A tryptophan sits on a helical face of Mu-like prophage protein gp16 from Rhodobacterales, with leucines, a valine and a histidine nearby and acidic side chains around the edges. That face was the target for a 69-residue minibinder, mutated here one step after another. Every structure was computed, as was every verdict on whether binding rose, fell or held steady; nothing was measured.

The target, possibly one domain of the full protein: MTISTNQLKLLWTAKTKVRLKDDDFRVALIHLTGCTSTKELDTDGFDVMMGLMEWMGFNPVSAHGPNYGDRPGMASFRQIEFIRTLWHEYTGGKAGEDELNKWLLSKWKLSSLRFLRADKAGKVITALKVMKSRAA

The starting binder: MSSLRERVLEFFRRIIARPAETPRERRLREWAEQALRAVEDGDPSLIRPSDPPGRRFVERLLRFLRRRQ

Modelled complex:
């Protein structure tokens, strides 16, 4: 089943935002999915191409999504994902977003990752790395 | 699907072989090196933990390759 018009538009938006040249995009499409046109993509091939775009820096979520989008001055999508990964590893998967928010409020005076600024994101990451290493 | 797997590996090898003169180009080469190893070994955990999008990409790519076999 080929992907929808909205999925095609999202992929082209992502390509534009990561500033990937048309030739490089075409090479990636052929080599990674075997398709010669984005119109040939099925859901699995679309997921691969979107994964590449995200890896290259495309932030696929809106400002209202769980990773809060690309907001100037705030923690990046990559930093937010890394914090969640460290929290998961530190807690052994036994503590979720509610527990993370309590920790953020207690230690950082933040009600959620939504409000984490870029200049503090590195400090939060470092703190979690230390906590994780001492709990190992 | 060995031909698709070989195309995927070649994609990353082409990026690695390019001259990397800017910081963005160096970062891209580093990403491609990680991805190549992860795909060759079938192990997404070889992507640095500081790069969750890279891990997800490799996981999707490995799943895609398995489905084409």
């Amino acid at each position: 089943m080929t992907i929808s018009t909205n999925q095609l538009k999202l992929l082209w938006t992502a390509k534009t935002k990561v500033r990937l040249k048309d030739d490089d995009f075409r090479v990636a499409l052929i080599h990674l999915t075997g398709c010669t046109s984005t119109k040939e993509l099925d859901t699995d091939g679309f997921d691969v191409m979107m994964g590449l775009m995200e890896w290259m820096g495309f932030n696929p979520v809106s400002a209202h999504g769980p990773n809060y989008g690309d907001r100037p001055g705030m923690a990046s999508f990559r930093q937010i994902e890394f914090i969640r990964t460290l929290w998961h590893e530190y807690t052994g998967g036994k503590a979720g977003e509610d527990e993370l928010n309590k920790w953020l409020l207690s230690k950082w005076k933040l009600s959620s990752l939504r409000f984490l600024r870029a200049d503090k994101a590195g400090k939060v990451i470092t703190a979690l790395k230390v906590m994780k290493s001492r709990a190992a | 699907m060995s031909s698709l797997r070989e195309r995927v590996l070649e994609f990353f090898r082409r990026i690695i072989a390019r001259p990397a003169e800017t910081p963005r180009e160096r970062r891209l080469r580093e990403w491609a090196e990680q991805a190549l190893r992860a795909v060759e070994d079938g192990d997404p955990s070889l992507i640095r933990p500081s790069d969750p999008p890279g891990r997800r990409f490799v996981e999707r790519l490995l799943r895609f390759l398995r489905r084409r076999q």

The binder's first helix lay against target H31 and L32, and its second reached the tryptophan, W55. Its third covered target V48 and offered arginines to the acidic rim. Each mutant was compared with the working design, the best one up to that point.

R60G removed a third-helix arginine that lay against target D47 and G51, hydrogen-bonded to the D47 backbone and formed a salt bridge with E54. With R60G applied, binding was predicted to be reduced. Glycine kept no steady contact with the target. Losing those interactions probably explained the drop, though glycine also tends to destabilize helices.

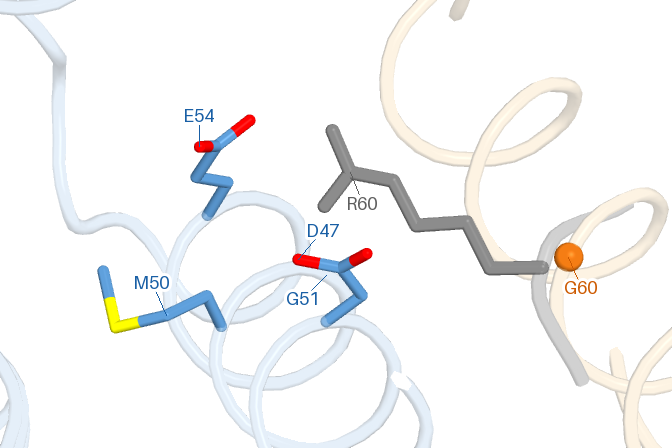
R60G near target D47, G51 and E54, with the old side chain in gray, the new one in orange and target residues in blue. These views use one predicted model apiece and draw its polar contacts as dashes; the discussion ignores those that don't recur across predictions.

V8H changed a first-helix valine that touched target L32 and shared a backbone hydrogen bond with H31. The binder's predicted grip was loosened greatly. No reliable bound structure emerged, but a larger, polar ring plausibly fitted badly where the two backbones came so close.

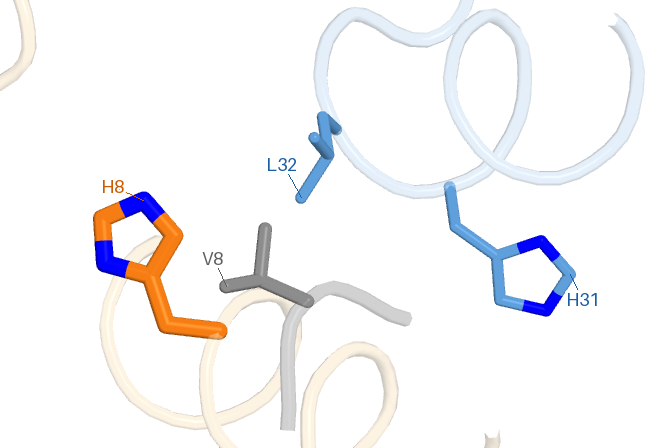
V8H, laid onto the earlier design's pose, beside target H31 and L32.

F11M+P52L replaced a first-helix phenylalanine resting on target A28, H31 and L32, and a third-helix proline that only grazed target E81 and T85. In this mutant, the modelled hold was weaker, and the binder's placement was uncertain. Methionine may have covered the patch less well than a flat ring, but either mutation could have been responsible.

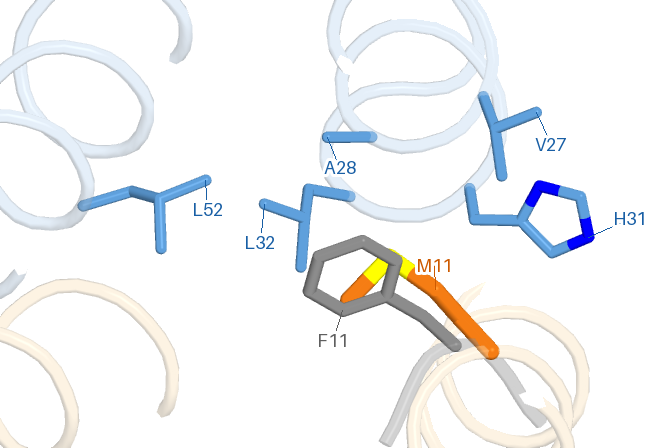
F11M with target A28, H31, L32 and L52.

F11E+R60I changed the same phenylalanine along with the arginine that engaged target D47, G51 and E54. With both applied, predicted binding was sharply reduced, and no dependable pose was found. A charge aimed at a largely nonpolar patch and a lost salt bridge were both likely costs, though they could not be separated.

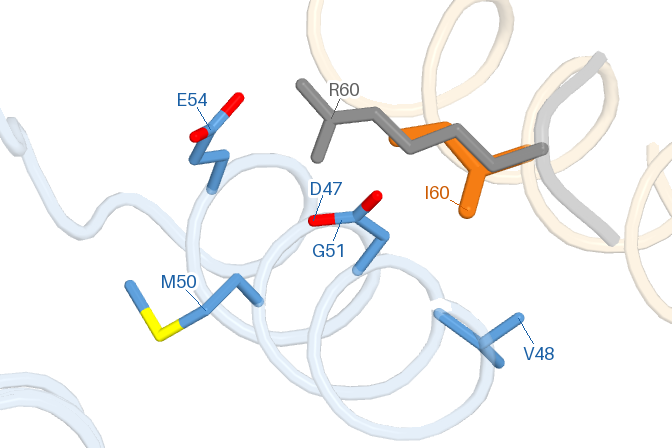
R60I, laid onto the earlier design's pose, near target D47, G51 and E54.

The binder was next altered by R7N, at a first-helix arginine lying against target H31. Its computed grip was tightened, and this became the working design. Asparagine still touched H31, so a long, charged side chain seemed unnecessary there. On the second helix, binder L28 met target W55, while binder A35 left it and binder W31 lost target M56. These shifts did not clearly explain the gain.

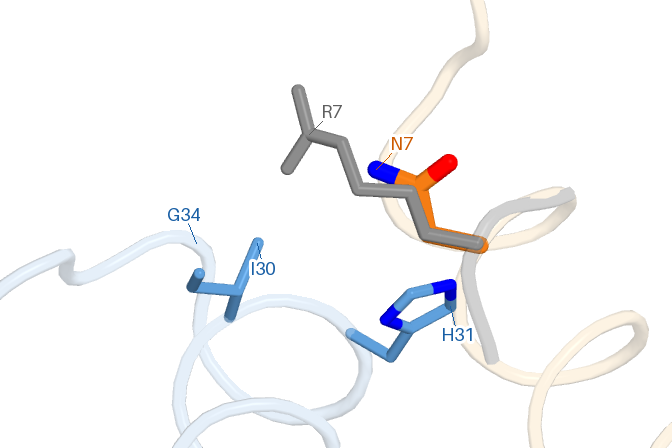
R7N beside target I30, H31 and G34.

F64W enlarged a third-helix phenylalanine that sat against target T33, D44, G45 and V48. In this mutant, the predicted hold was much weaker. Tryptophan reached target L32 and gave up G45, while binder L4 lost target T33 and binder L28 lost target W55. The bulkier ring may have nudged the binder out of position, at a cost that a few new contacts elsewhere did not repay.

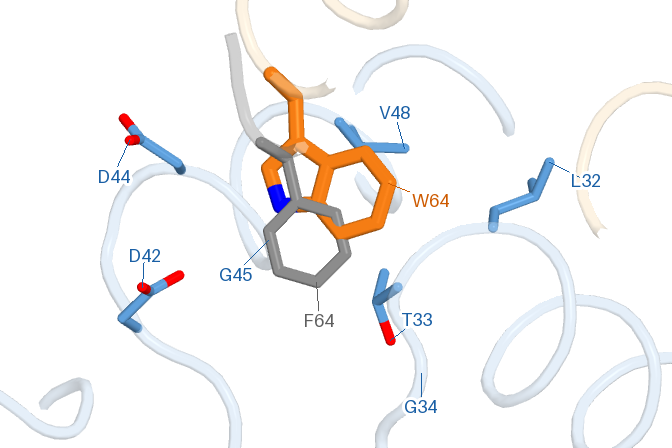
F64W among target L32, T33, D44, G45 and V48.

F64N put a small polar side chain in place of that same ring. With F64N applied, binding was predicted to be enhanced, and the mutation was carried forward. Asparagine touched only target D44 and V48. Binder R60 now reached V48 too, although binder R68 lost salt bridges to target D42 and D44. Together with the tryptophan result, this suggested that the spot beside the acidic rim suited something compact and polar better than a big ring.

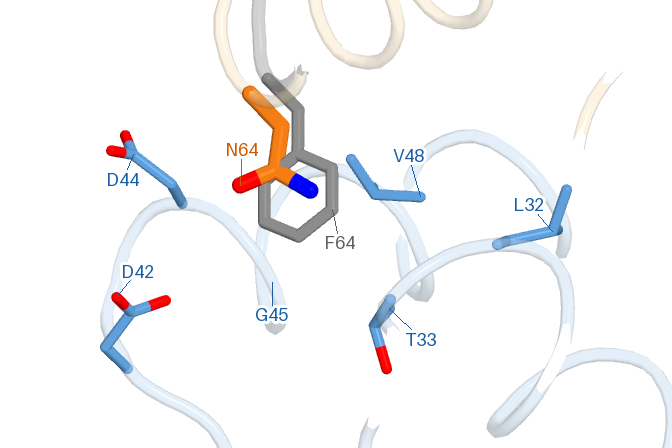
F64N among target T33, D44, G45 and V48.

E10D shortened a first-helix glutamate that leaned on target H31. The modelled grip stayed about as it was, so the working design kept E10. Aspartate made no steady target contact, which implied that the original one had been worth little.

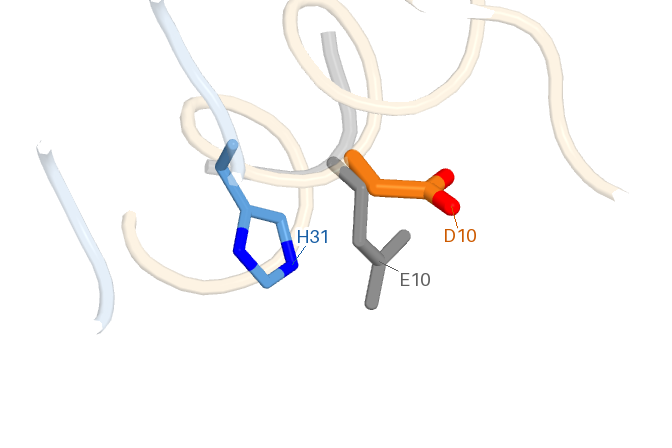
E10D next to target H31.

F11S changed the phenylalanine alone, which by then lay against target A28, H31, L32 and L52. In this mutant, the computed hold was far weaker. Serine merely brushed H31, and binder E10 lost its contact with that histidine. The ring appeared to be an anchor covering nonpolar surface that serine could not reach, consistent with both earlier double mutants.

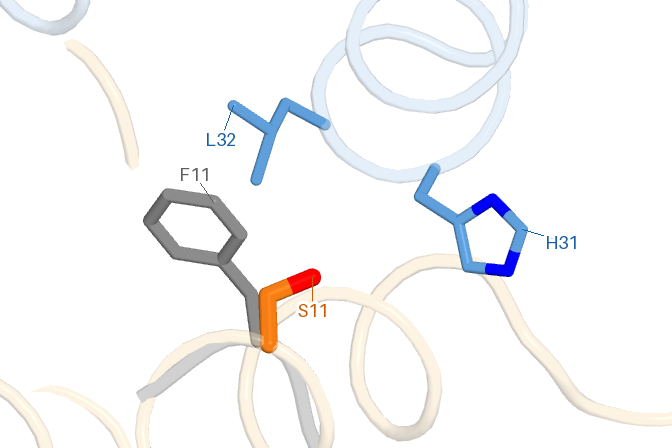
F11S with target H31 and L32, the old binder laid onto the new pose.

L61I reshaped a third-helix leucine touching target L32 and V48. With L61I applied, predicted binding was enhanced, and the mutant became the working design. Isoleucine kept only V48, while binder R68 regained its salt bridge to target D42. Branching closer to the backbone may have let the helix settle better, though the contacts did not establish that.

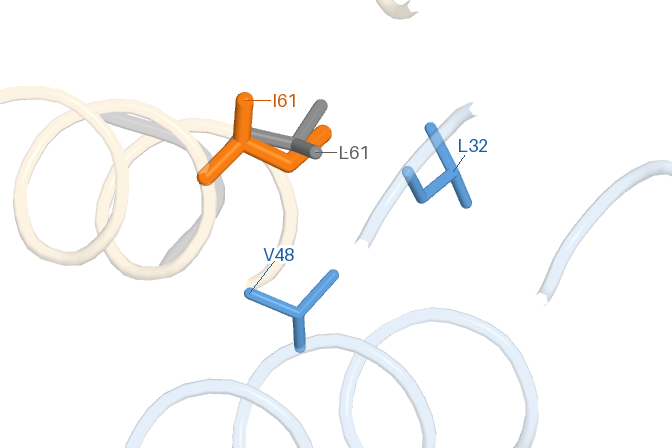
L61I with target L32 and V48, the old binder laid onto the new pose.

The binder was then altered by R55V, at a third-helix arginine that only skimmed target H88 and G93. Its predicted grip was essentially unchanged, and the mutation was not kept. Valine settled against H88, while binder R60 lost target G51. This outlying position seemed to matter little.

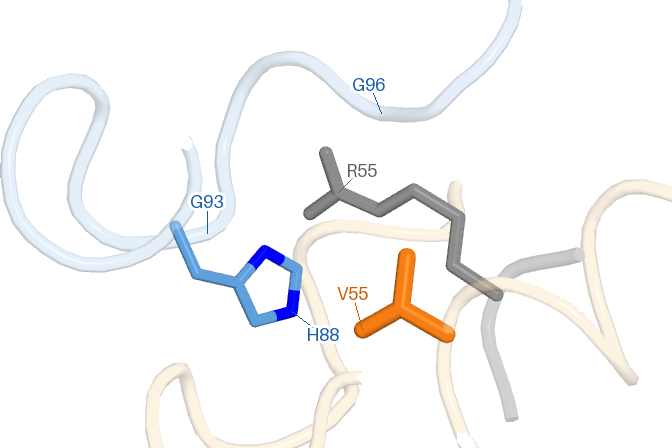
R55V near target H88, G93 and G96.

G54P replaced a glycine early in the third helix that scarcely touched target W55. In this mutant, the modelled hold was weaker. Yet proline rested on W55, binder F12 and I15 joined it there, and binder F11 picked up target L52. The added contacts did not account for the loss; perhaps the rigid proline strained the backbone.

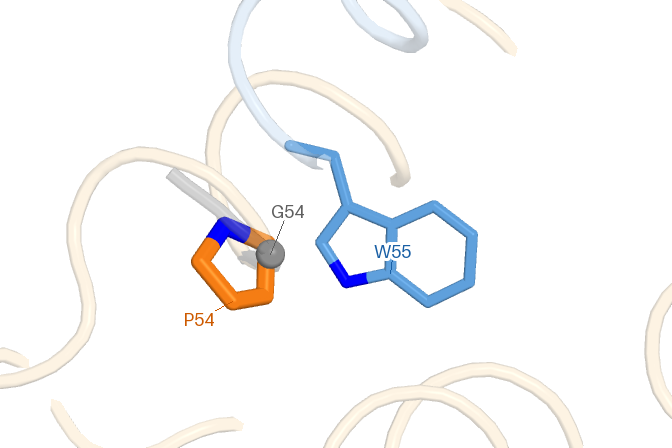
G54P beside target W55.

L28Q made a polar residue of a second-helix leucine lying on target W55. With L28Q applied, binding was expected to be roughly maintained, and the working design stayed put. Glutamine also lay on the tryptophan, so this contact apparently did not need a strictly hydrophobic side chain.

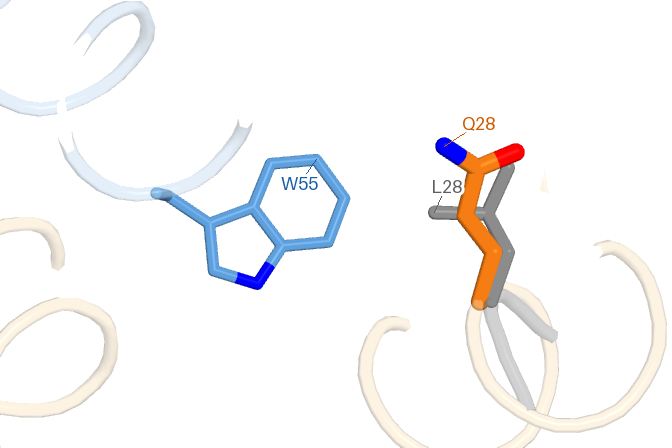
L28Q against target W55, the old binder laid onto the new pose.

R27Q+R68H changed a second-helix arginine with no steady target contact and a third-helix arginine salt-bridged to target D42. The binder's predicted grip was tightened, and both mutations were carried forward. Q27 stayed clear of the target, while H68 hydrogen-bonded to D42. Binder F11 gained target L52, and binder F12 and I15 gained target W55. That packing may have helped, although G54P had produced it without a net benefit. Neither mutation could be credited alone.

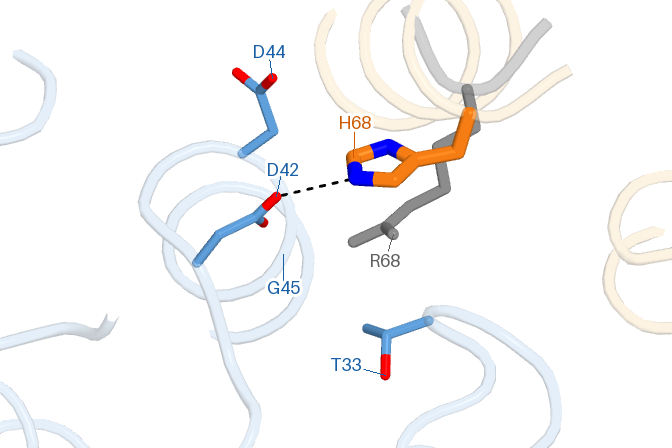
R68H near target T33, D42, D44 and G45.

I61V trimmed the third-helix isoleucine that rested on target V48. In this mutant, the computed hold was weaker. Valine still touched V48, but with one carbon fewer it probably filled the space less fully. Since isoleucine had also beaten leucine, both size and shape seemed to count.

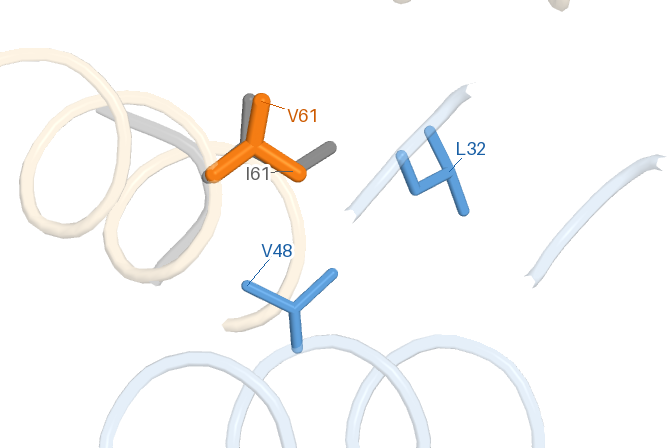
I61V with target L32 and V48.

A35L+R67K changed a second-helix alanine without steady target contact and a third-helix arginine that lay against target D44 and formed a salt bridge with it. With the pair applied, predicted binding was reduced. Lysine preserved both interactions with D44. Leucine reached target W55, but binder F12 and A32 lost that ring, and binder H68 lost its hydrogen bond to target D42. The leucine may have crowded its neighbors, or lysine may have held the rim less well.

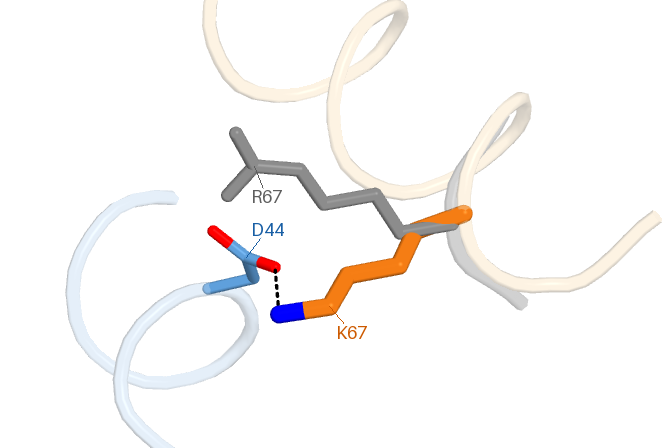
R67K beside target D44, the old binder laid onto the new pose.

The best design overall carried R7N+R27Q+L61I+F64N+R68H. It was predicted to bind far better than the starting binder, with a confidently modelled interface.

Its sequence: MSSLRENVLEFFRRIIARPAETPRERQLREWAEQALRAVEDGDPSLIRPSDPPGRRFVERILRNLRRHQ

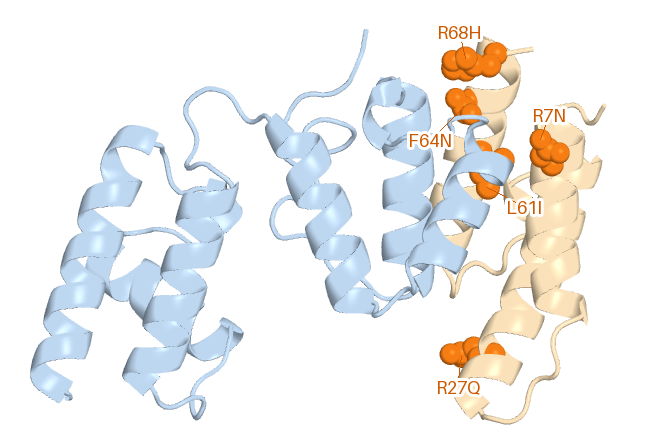
The final complex, with the target in pale blue, the binder in pale orange and side chains that differ from the start as orange spheres.

For this target, the predictions favored a closely fitted hydrophobic center. That meant phenylalanine at binder position 11 over target A28, H31, L32 and L52, a compact valine at 8, and isoleucine at 61 against target V48. Binder F57 spanned the center from target L32 to W55, and binder F12, I15, L28, W31 and A32 surrounded that tryptophan, though of these only L28 was varied.

Around the acidic rim, the predictions favored polar partners: arginine at binder 60 for target D47 and E54, and a small asparagine at 64 beside target D44. The best design also met the rim with R56, R63, R67 and H68, whose separate contributions were not tested. Asparagine was preferred to arginine at binder 7, while positions 10, 28 and 55 tolerated the substitutions tried. The things to avoid were histidine at binder 8, a small polar residue at 11, proline at 54, glycine at 60, valine at 61 and extra bulk at 64. Adding contacts to target W55 was no guarantee of better predicted binding.